Interviewer: The target is polynucleotide kinase, with this sequence: MKNILVENLNLKLKEGHAVCFDFDGVIHKYSKGWQDGSIYDEYNKEIINLMCFLQKAGIPIFICSTREPMQIISWWNKQGFWCEAVSISNDKTFWNDLNCIGVTNRKLPAQLYIDDRAYNYSEQTMKEIILDLSVKE

The starting minibinder is: SNKKRFMMANESKKGIELEALFIFDLDKGTATLYYSLNGDLVKEKLFTDKDDVKEVRSLINEAAKAQRAGDDDKMNEVADKITDFVLERVQ

Backbone model:
């Protein structure tokens, strides 16, 4: 594809409603899986830029991970990205900030979850899902 | 809101890859550009010069017209002009 223009940026996403990114395997390449719990790999520039574009289009962005939020925040703020990351307060039930990236270990509401280990449920039957998960012969 | 947003991706004939979000503030007559060149991290540029804002908005409208018409040659030509416009002003 050589080029594309999206007029009036009419995404299928709603402004003011958050999108949630997983960390390991999405933002952090995590190519070797678990090692010693460190953030040992490169970040994915395509994902960082997507997070930025969505946030600047009016979509709040947060990270949800099983890692301690401060580990991710410390790492993020050292990279020189377009904005800082902050911990989402435990008394918040949603994320709507457009000036920072939120970080949490709770699954807060989001209109979309970007995760490398997800199945998009869309009224499939059990049989259809089993076939989707099956190794091709 | 009185803002118009356009997202563009282009691989120019010169081999430059541009990904850009243009946000036109119609009330102020300004444009904010968020752009990535050749896969680099996104950067920001604010355009306040009225002639610059009119020029890039005109190019984007021309690209949109070409894309709706399925005129791939014209779309490629105008997308390259937009890429050149950005390069000249962010370097």
């Amino acid at each position: 594809m050589k080029n594309i223009l999206v007029e009036n940026l009419n995404l299928k996403l709603k402004e003011g409603h958050a999108v949630c990114f997983d960390f390991d395997g999405v933002i952090h390449k995590y190519s070797k899986g678990w090692q010693d719990g460190s953030i040992y790999d490169e970040y994915n520039k395509e994902i960082i830029n997507l997070m930025c574009f969505l946030q600047k289009a009016g979509i709040p962005i947060f990270i949800c991970s099983t890692r301690e939020p401060m580990q991710i925040i410390s790492w993020w703020n050292k990279q020189g990205f377009w904005c800082e990351a902050v911990s989402i307060s435990n008394d918040k039930t949603f994320w709507n900030d457009l000036n920072c990236i939120g970080v949490t270990n709770r699954k807060l509401p989001a209109q979309l979850y970007i995760d490398d280990r997800a199945y998009n449920y869309s009224e499939q039957t059990m049989k259809e899902i089993i076939l989707d998960l099956s190794v091709k012969e | 809101s009185n803002k118009k947003r356009f997202m563009m991706a282009n691989e120019s004939k010169k081999g430059i890859e541009l990904e850009a979000l243009f946000i036109f503030d119609l009330d102020k007559g300004t444009a904010t550009l968020y752009y990535s060149l050749n896969g680099d991290l996104v950067k920001e540029k604010l355009f306040t010069d009225k002639d610059d804002v009119k020029e890039v908005r005109s190019l984007i409208n021309e690209a949109a017209k070409a894309q709706r018409a399925g005129d791939d040659d014209k779309m490629n030509e105008v997308a390259d002009k937009i890429t050149d416009f950005v390069l000249e002003r962010v370097q």

Designer: Every structure and every effect on binding here is computed, not measured.

Interviewer: The first mutant carries E11M and L21F. The binder's E11, in strand 1, makes a backbone hydrogen bond with target K2, and its L21, in strand 2, rests against target F53 and K56. Would the pair be a gain or a loss for binding?

Designer: A large predicted loss. The mutant cannot be placed reliably on the target, so there are no new contacts to read. Phenylalanine may be too bulky beside target F53, but either mutation could be responsible. The starting design remains the parent.

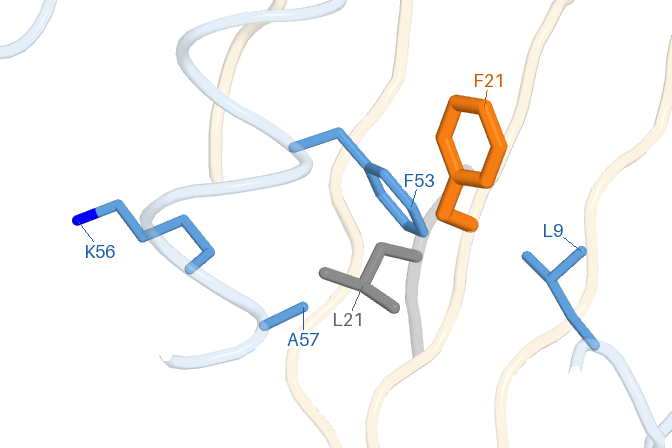
L21F beside target L9, F53, K56 and A57, with the old side chain gray, the new one orange and target residues blue. The close-ups each come from a single predicted structure, whose polar contacts are dashed; a bond that most other predictions lack is treated as absent in the text.

Interviewer: Binder A9, in strand 1, pairs its backbone with target I4. Would the A9G mutant bind less well than the parent?

Designer: No, it is predicted to bind about as well. Glycine keeps the hydrogen bond, though binder R5 stops touching target L9. The backbone seems to matter more here than the methyl group. The parent keeps alanine.

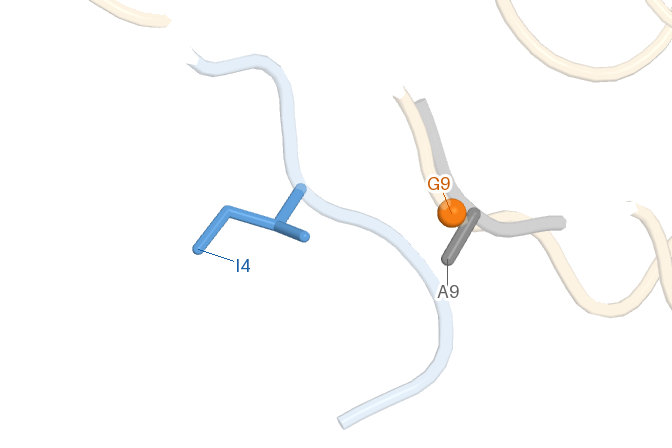
A9G next to target I4.

Interviewer: Take M8Y with V42W. Binder M8, in strand 1, grazes target I4 and L5. The binder's loop residue V42 sits against target N49, C52 and F53, its backbone hydrogen bonded to N49. What is the prediction for complex formation?

Designer: It is predicted to be strongly disfavoured, so both are dropped. Y8 leans on target L5, while W42 keeps touching target N49 and F53 but loses C52 and the hydrogen bond. Binder E11 also loses its pairing with target K2. Tryptophan may push the loop out of a spot sized for valine, although its effect isn't separated from M8Y.

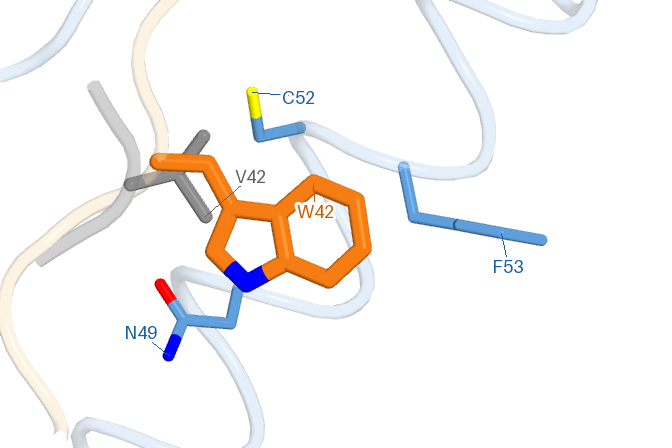
V42W with target N49, C52 and F53.

Interviewer: Binder E19, in strand 2, touches target F53 and lies near the like charge of target E46. Binder A79, in helix 2, touches target N3. Would E19D with A79M be a gain or a loss?

Designer: A predicted gain, and this becomes the parent. D19 still touches target F53 but is no longer close to E46, and M79 reaches target L5. Contacts around the target's first residues also rearrange. The shorter acid plausibly eases charge repulsion, though this mutant alone can't assign the credit.

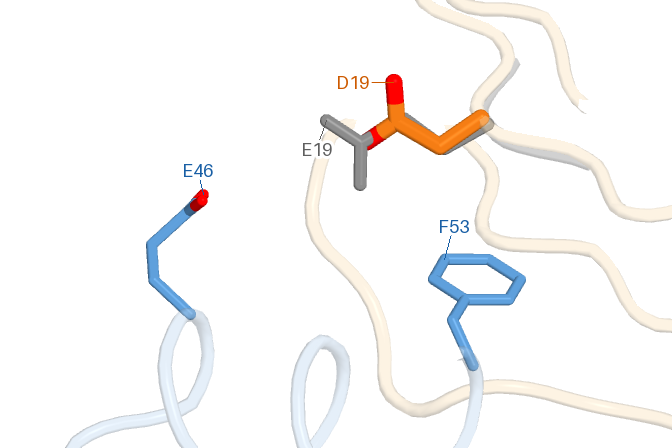
E19D with target E46 and F53.

Interviewer: Binder A20, in strand 2, only brushes target F53. Would A20Y bind less well than the parent?

Designer: No, modelled binding is about the same, and A20 stays. Tyrosine hardly reaches target F53 either, so the extra bulk apparently adds no useful packing.

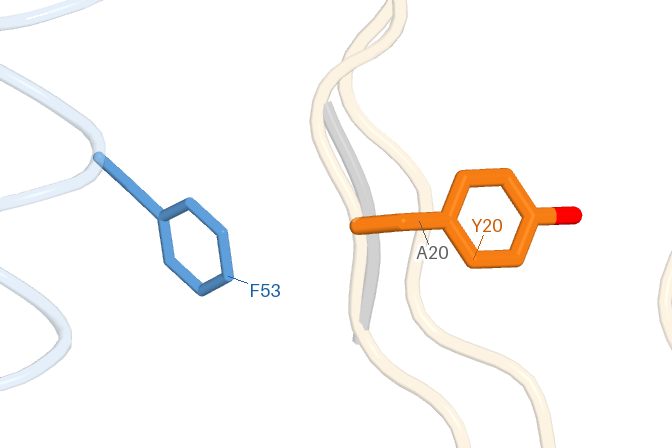
A20Y near target F53.

Interviewer: G39, in a binder loop, makes glancing contact with target K45 and N49. Predict the effect of G39N on complex formation.

Designer: It is predicted to leave complex formation essentially unaffected, and isn't kept. Asparagine only skims target K45, E46 and N49, which suggests room for a small polar side chain but little for it to hold.

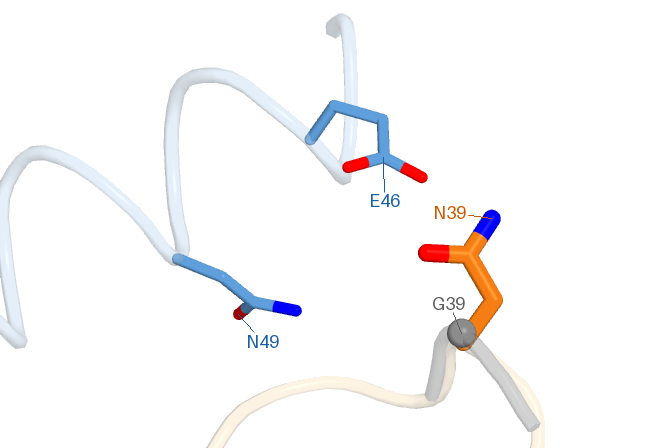
G39N near target E46 and N49.

Interviewer: The binder's M79, in helix 2, lies against target L5. Would reverting it with M79A be a gain or a loss?

Designer: Neither one, by the prediction. Alanine has no steady target contact, and a few strand 1 contacts lapse at no clear cost. This mutant is the starting design plus E19D alone, so the earlier gain probably came mostly from the aspartate. The parent retains M79.

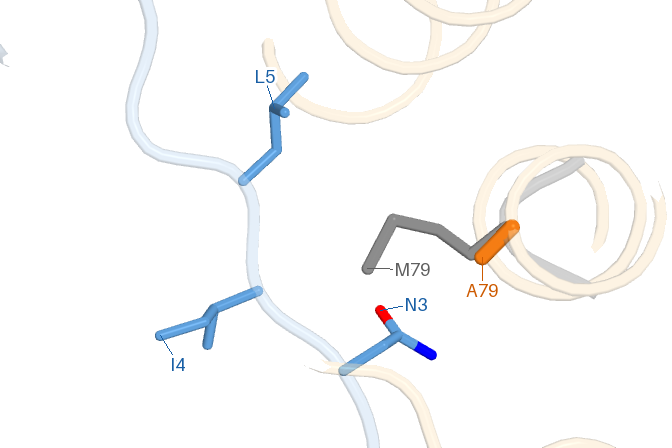
M79A with target N3, I4 and L5.

Interviewer: Now L21K with G39V. In the parent, L21 of strand 2 nestles against target F53, K56 and A57, while loop residue G39 grazes target K45 and N49. Would this mutant bind less well?

Designer: Yes, it is predicted to bind far less well, and is discarded. No dependable bound arrangement emerges. Lysine would put a positive charge in a nonpolar patch beside target K56, a likely penalty, though valine could also strain the loop.

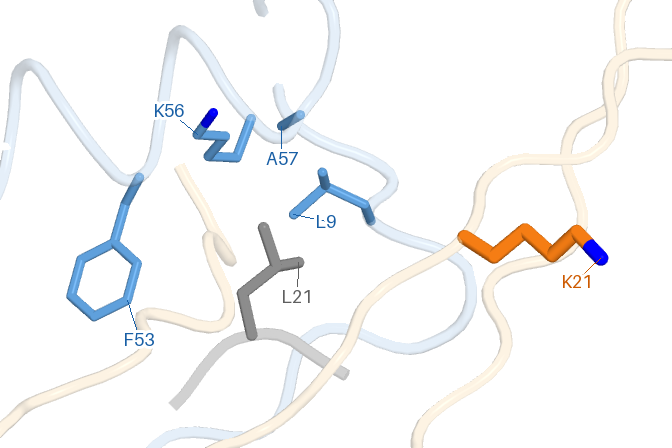
L21K, laid onto the parent's pose, with target L9, F53, K56 and A57.

Interviewer: Binder K4, in strand 1, scarcely meets target N8, and binder A64, in helix 1, touches target E7. How would K4N with A64F affect complex formation?

Designer: It is predicted to be about unchanged, so the parent stands. N4 stays marginal, and F64 touches target L5 as well as E7. Binder D40 gains a salt bridge to target K45, while binder Y34 loses target F53. These changes may offset each other, or may all be minor.

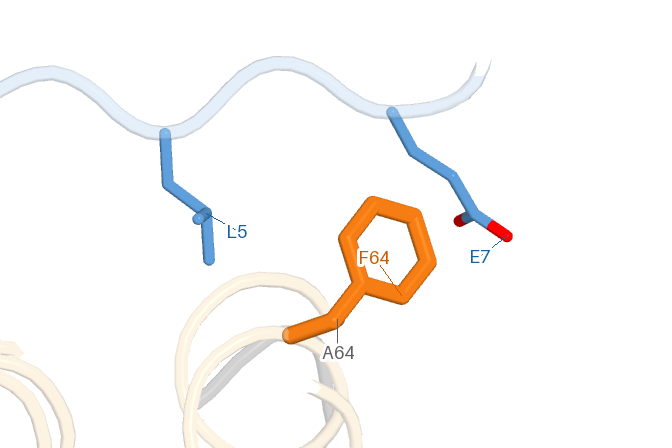
A64F with target L5 and E7.

Interviewer: Binder M7, in strand 1, pairs its backbone with target V6 and sets its side chain against target L9 and F53. Is M7W a gain or a loss?

Designer: A computed gain, and W7 joins the parent. Tryptophan keeps those contacts and adds packing against target I4 and V6. Its broad ring probably covers this hydrophobic surface more fully than methionine, without disturbing the strand pairing.

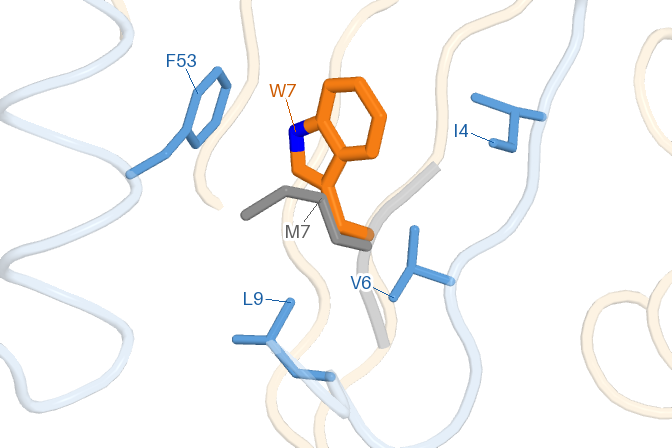
M7W among target I4, V6, L9 and F53.

Interviewer: Binder Y34, in strand 3, leans on target K56. The binder's loop residue L41 sits among target Y43, K45, I48 and F81. Would Y34I with L41I bind less well than the parent?

Designer: Yes, far less well in the prediction, and neither is kept. I34 touches target F53 and K56, and I41 keeps its neighbours except target K45. Those contacts don't explain so large a drop. Isoleucine branches close to the backbone and may fit poorly at either site.

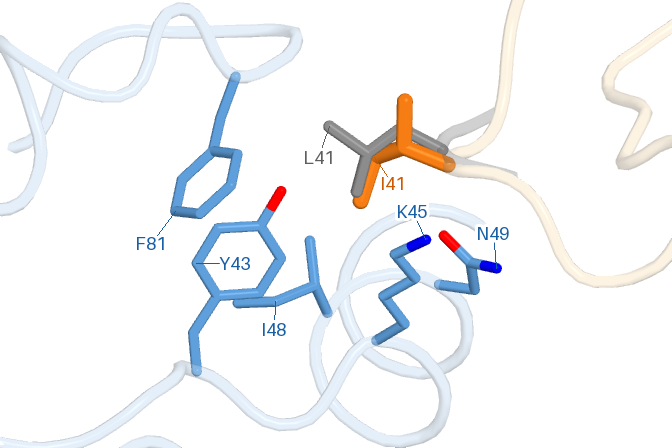
L41I with target Y43, K45, I48, N49 and F81.

Interviewer: Binder F6, in strand 1, lies against target E7, and G39 in the binder's loop still skims target K45 and N49. Predict the outcome of F6K with G39D.

Designer: Complex formation is predicted to be disfavoured, so the parent is unchanged. K6 still touches target E7 and hydrogen bonds to its backbone. D39 gains a backbone hydrogen bond to target K45 but brings a negative charge near target E46. That repulsion, or losing the aromatic ring, may outweigh the new bonds.

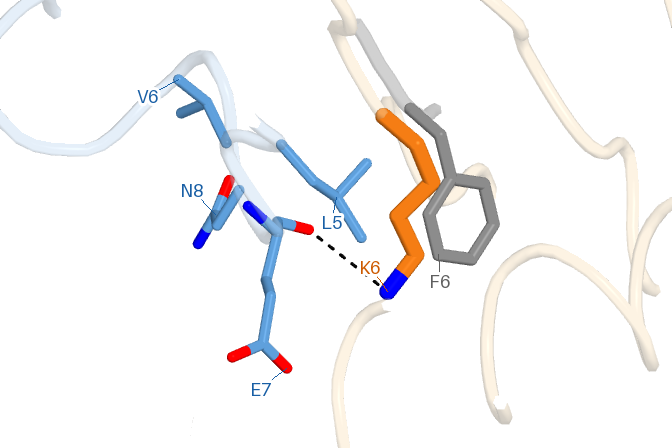
F6K alongside target L5, V6, E7 and N8.

Interviewer: Binder R5, in strand 1, pairs with the backbone of target N8 and L9, forms a salt bridge with target E15 and touches target A57. Binder Y34 rests on target K56. Would R5Y with Y34Q be a gain or a loss?

Designer: A large loss is predicted, and both are set aside. Y5 keeps the backbone pairing but loses the salt bridge and target A57. Q34 still touches target K56, while binder W7, D19 and L21 each lose some packing. The missing positive charge is a plausible cause, but both mutants that replace Y34 fare badly, so it may share the blame.

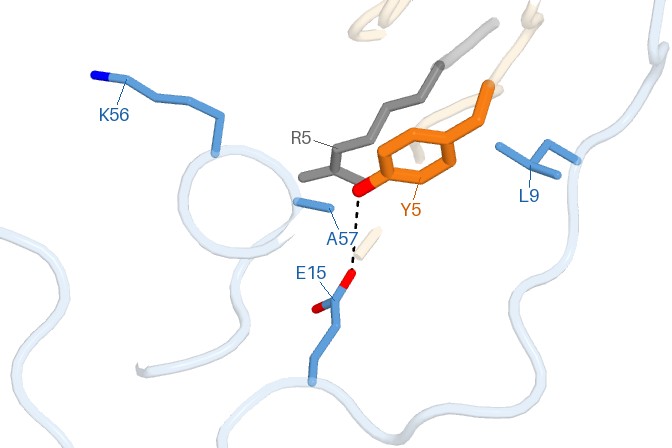
R5Y with target L9, E15, K56 and A57.

Interviewer: What about R5K alone, replacing that same arginine that bridges to target E15? Would it bind less well than the parent?

Designer: No, it is expected to bind better, and it becomes the parent. Lysine keeps the salt bridge, the pairing with target N8 and the contact with target A57, and adds a hydrogen bond to the A57 backbone, although the pairing with target L9 drops out. Its shorter side chain seems to place the charge where it can serve both E15 and A57.

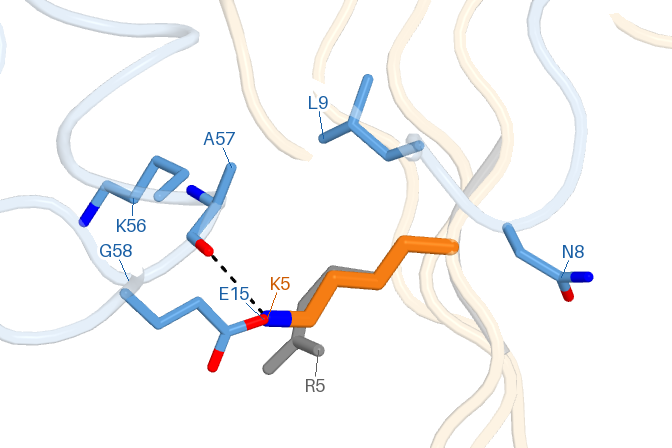
R5K with target N8, L9, E15, K56, A57 and G58.

Interviewer: Consider F6Y with K13S. Binder F6, in strand 1, touches target E7, while K13, in a binder loop, has no lasting target contact. What happens to complex formation?

Designer: It is predicted to be favoured, and both mutations are carried forward. Y6 lies across target L5 and E7, and S13 remains without a steady partner. Better packing by the tyrosine is a reasonable guess, but removing the loop's charge could also contribute.

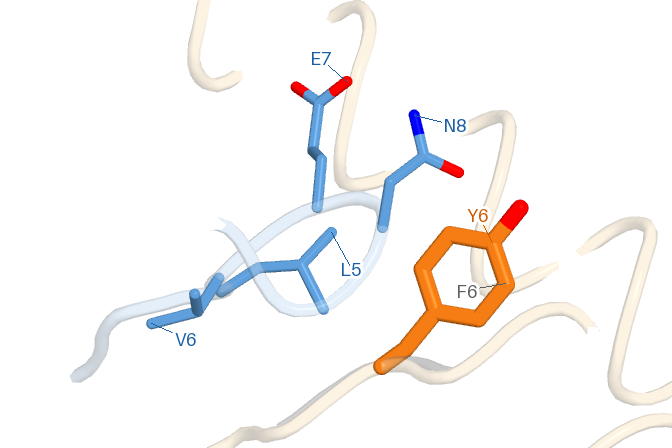
F6Y alongside target L5, V6, E7 and N8.

Interviewer: Binder N10, in strand 1, touches target N3, and the binder's loop residue L41 now sits against target K45, I48 and F81. Would N10E with L41I be a gain or a loss?

Designer: A large modelled loss, so the parent stays. E10 still touches target N3, I41 trades target K45 for Y43, and binder K5 loses its salt bridge to target E15. Both mutants containing L41I fall steeply, which suggests that leucine's shape matters, though neither isolates it.

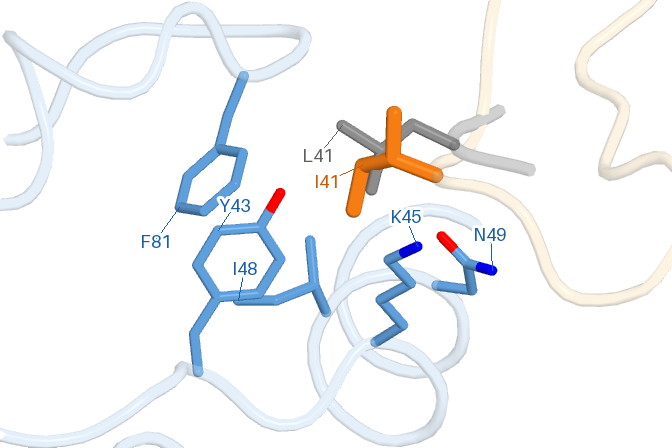
L41I among target Y43, K45, I48, N49 and F81.

Interviewer: Binder E11, in strand 1, pairs with the backbone of target K2, and binder L21, in strand 2, contacts target L9, F53, K56 and A57. Would E11W with L21A bind less well?

Designer: Yes, predicted binding is far weaker, and both are rejected. The mutant has no trustworthy placement on the target. Alanine probably leaves the hydrophobic patch underfilled, which would fit a need for a medium nonpolar side chain, but tryptophan at 11 could be disruptive too.

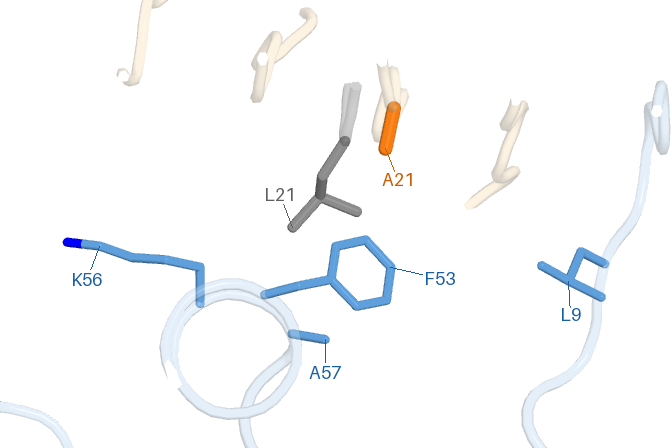
L21A with target L9, F53, K56 and A57.

Interviewer: Binder I23, in strand 2, just reaches target K56. Predict the effect of I23M on complex formation.

Designer: It is predicted to be disfavoured, and I23 stays. Methionine meets target K56 just as faintly, so the contacts offer no explanation. Isoleucine favours strands and may support the binder's own sheet better.

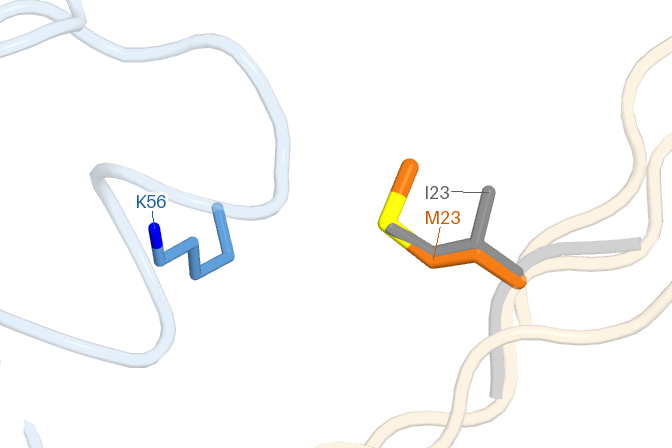
I23M near target K56.

Interviewer: Which design is best overall?

Designer: The one carrying R5K, F6Y, M7W, K13S, E19D and A79M. It is predicted to bind far better than the starting design, with a confidently modelled interface.

Its sequence is: SNKKKYWMANESSKGIELDALFIFDLDKGTATLYYSLNGDLVKEKLFTDKDDVKEVRSLINEAAKAQRAGDDDKMNEVMDKITDFVLERVQ

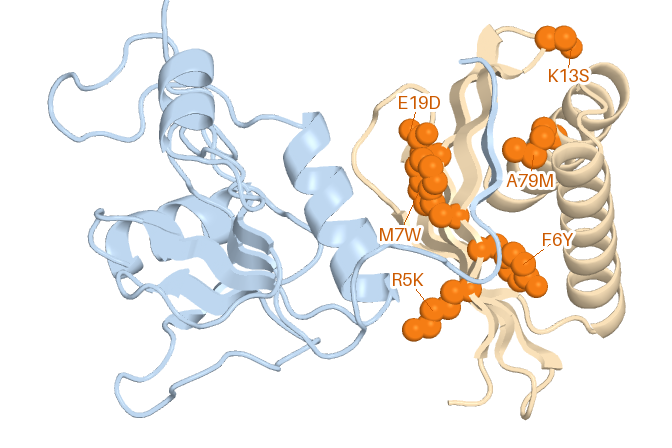
The whole final complex, with the target pale blue, the binder pale orange and side chains that differ from the start as orange spheres.

Interviewer: So what does this target want from a binder?

Designer: The predictions favour a strand that pairs along target K2 to L9 through the backbones of binder positions 5, 7, 9 and 11. On it, they prefer lysine at 5 for target E15 and A57, and tryptophan at 7 over target V6 and F53. An aromatic at 6, across target L5 and E7, probably helps too.

Around target F53, they favour leucine at binder 21, valine at 42 and tyrosine at 34, with leucine at 41 against target I48 and F81, although that evidence comes from paired mutations. A short aspartate at binder 19 stays clear of target E46, and isoleucine is preferred to methionine at 23. The binder's Q67, R68 and N76 add polar contacts to target L5, E7 and N3 respectively, but their importance is untested.

Extra bulk at binder 20, 64 or 79 brings no clear predicted benefit. The predictions argue against placing negative charge close to target E46, removing the positive charge at binder 5, or changing the size, branching or polarity of the hydrophobic side chains at binder 21, 41 and 42.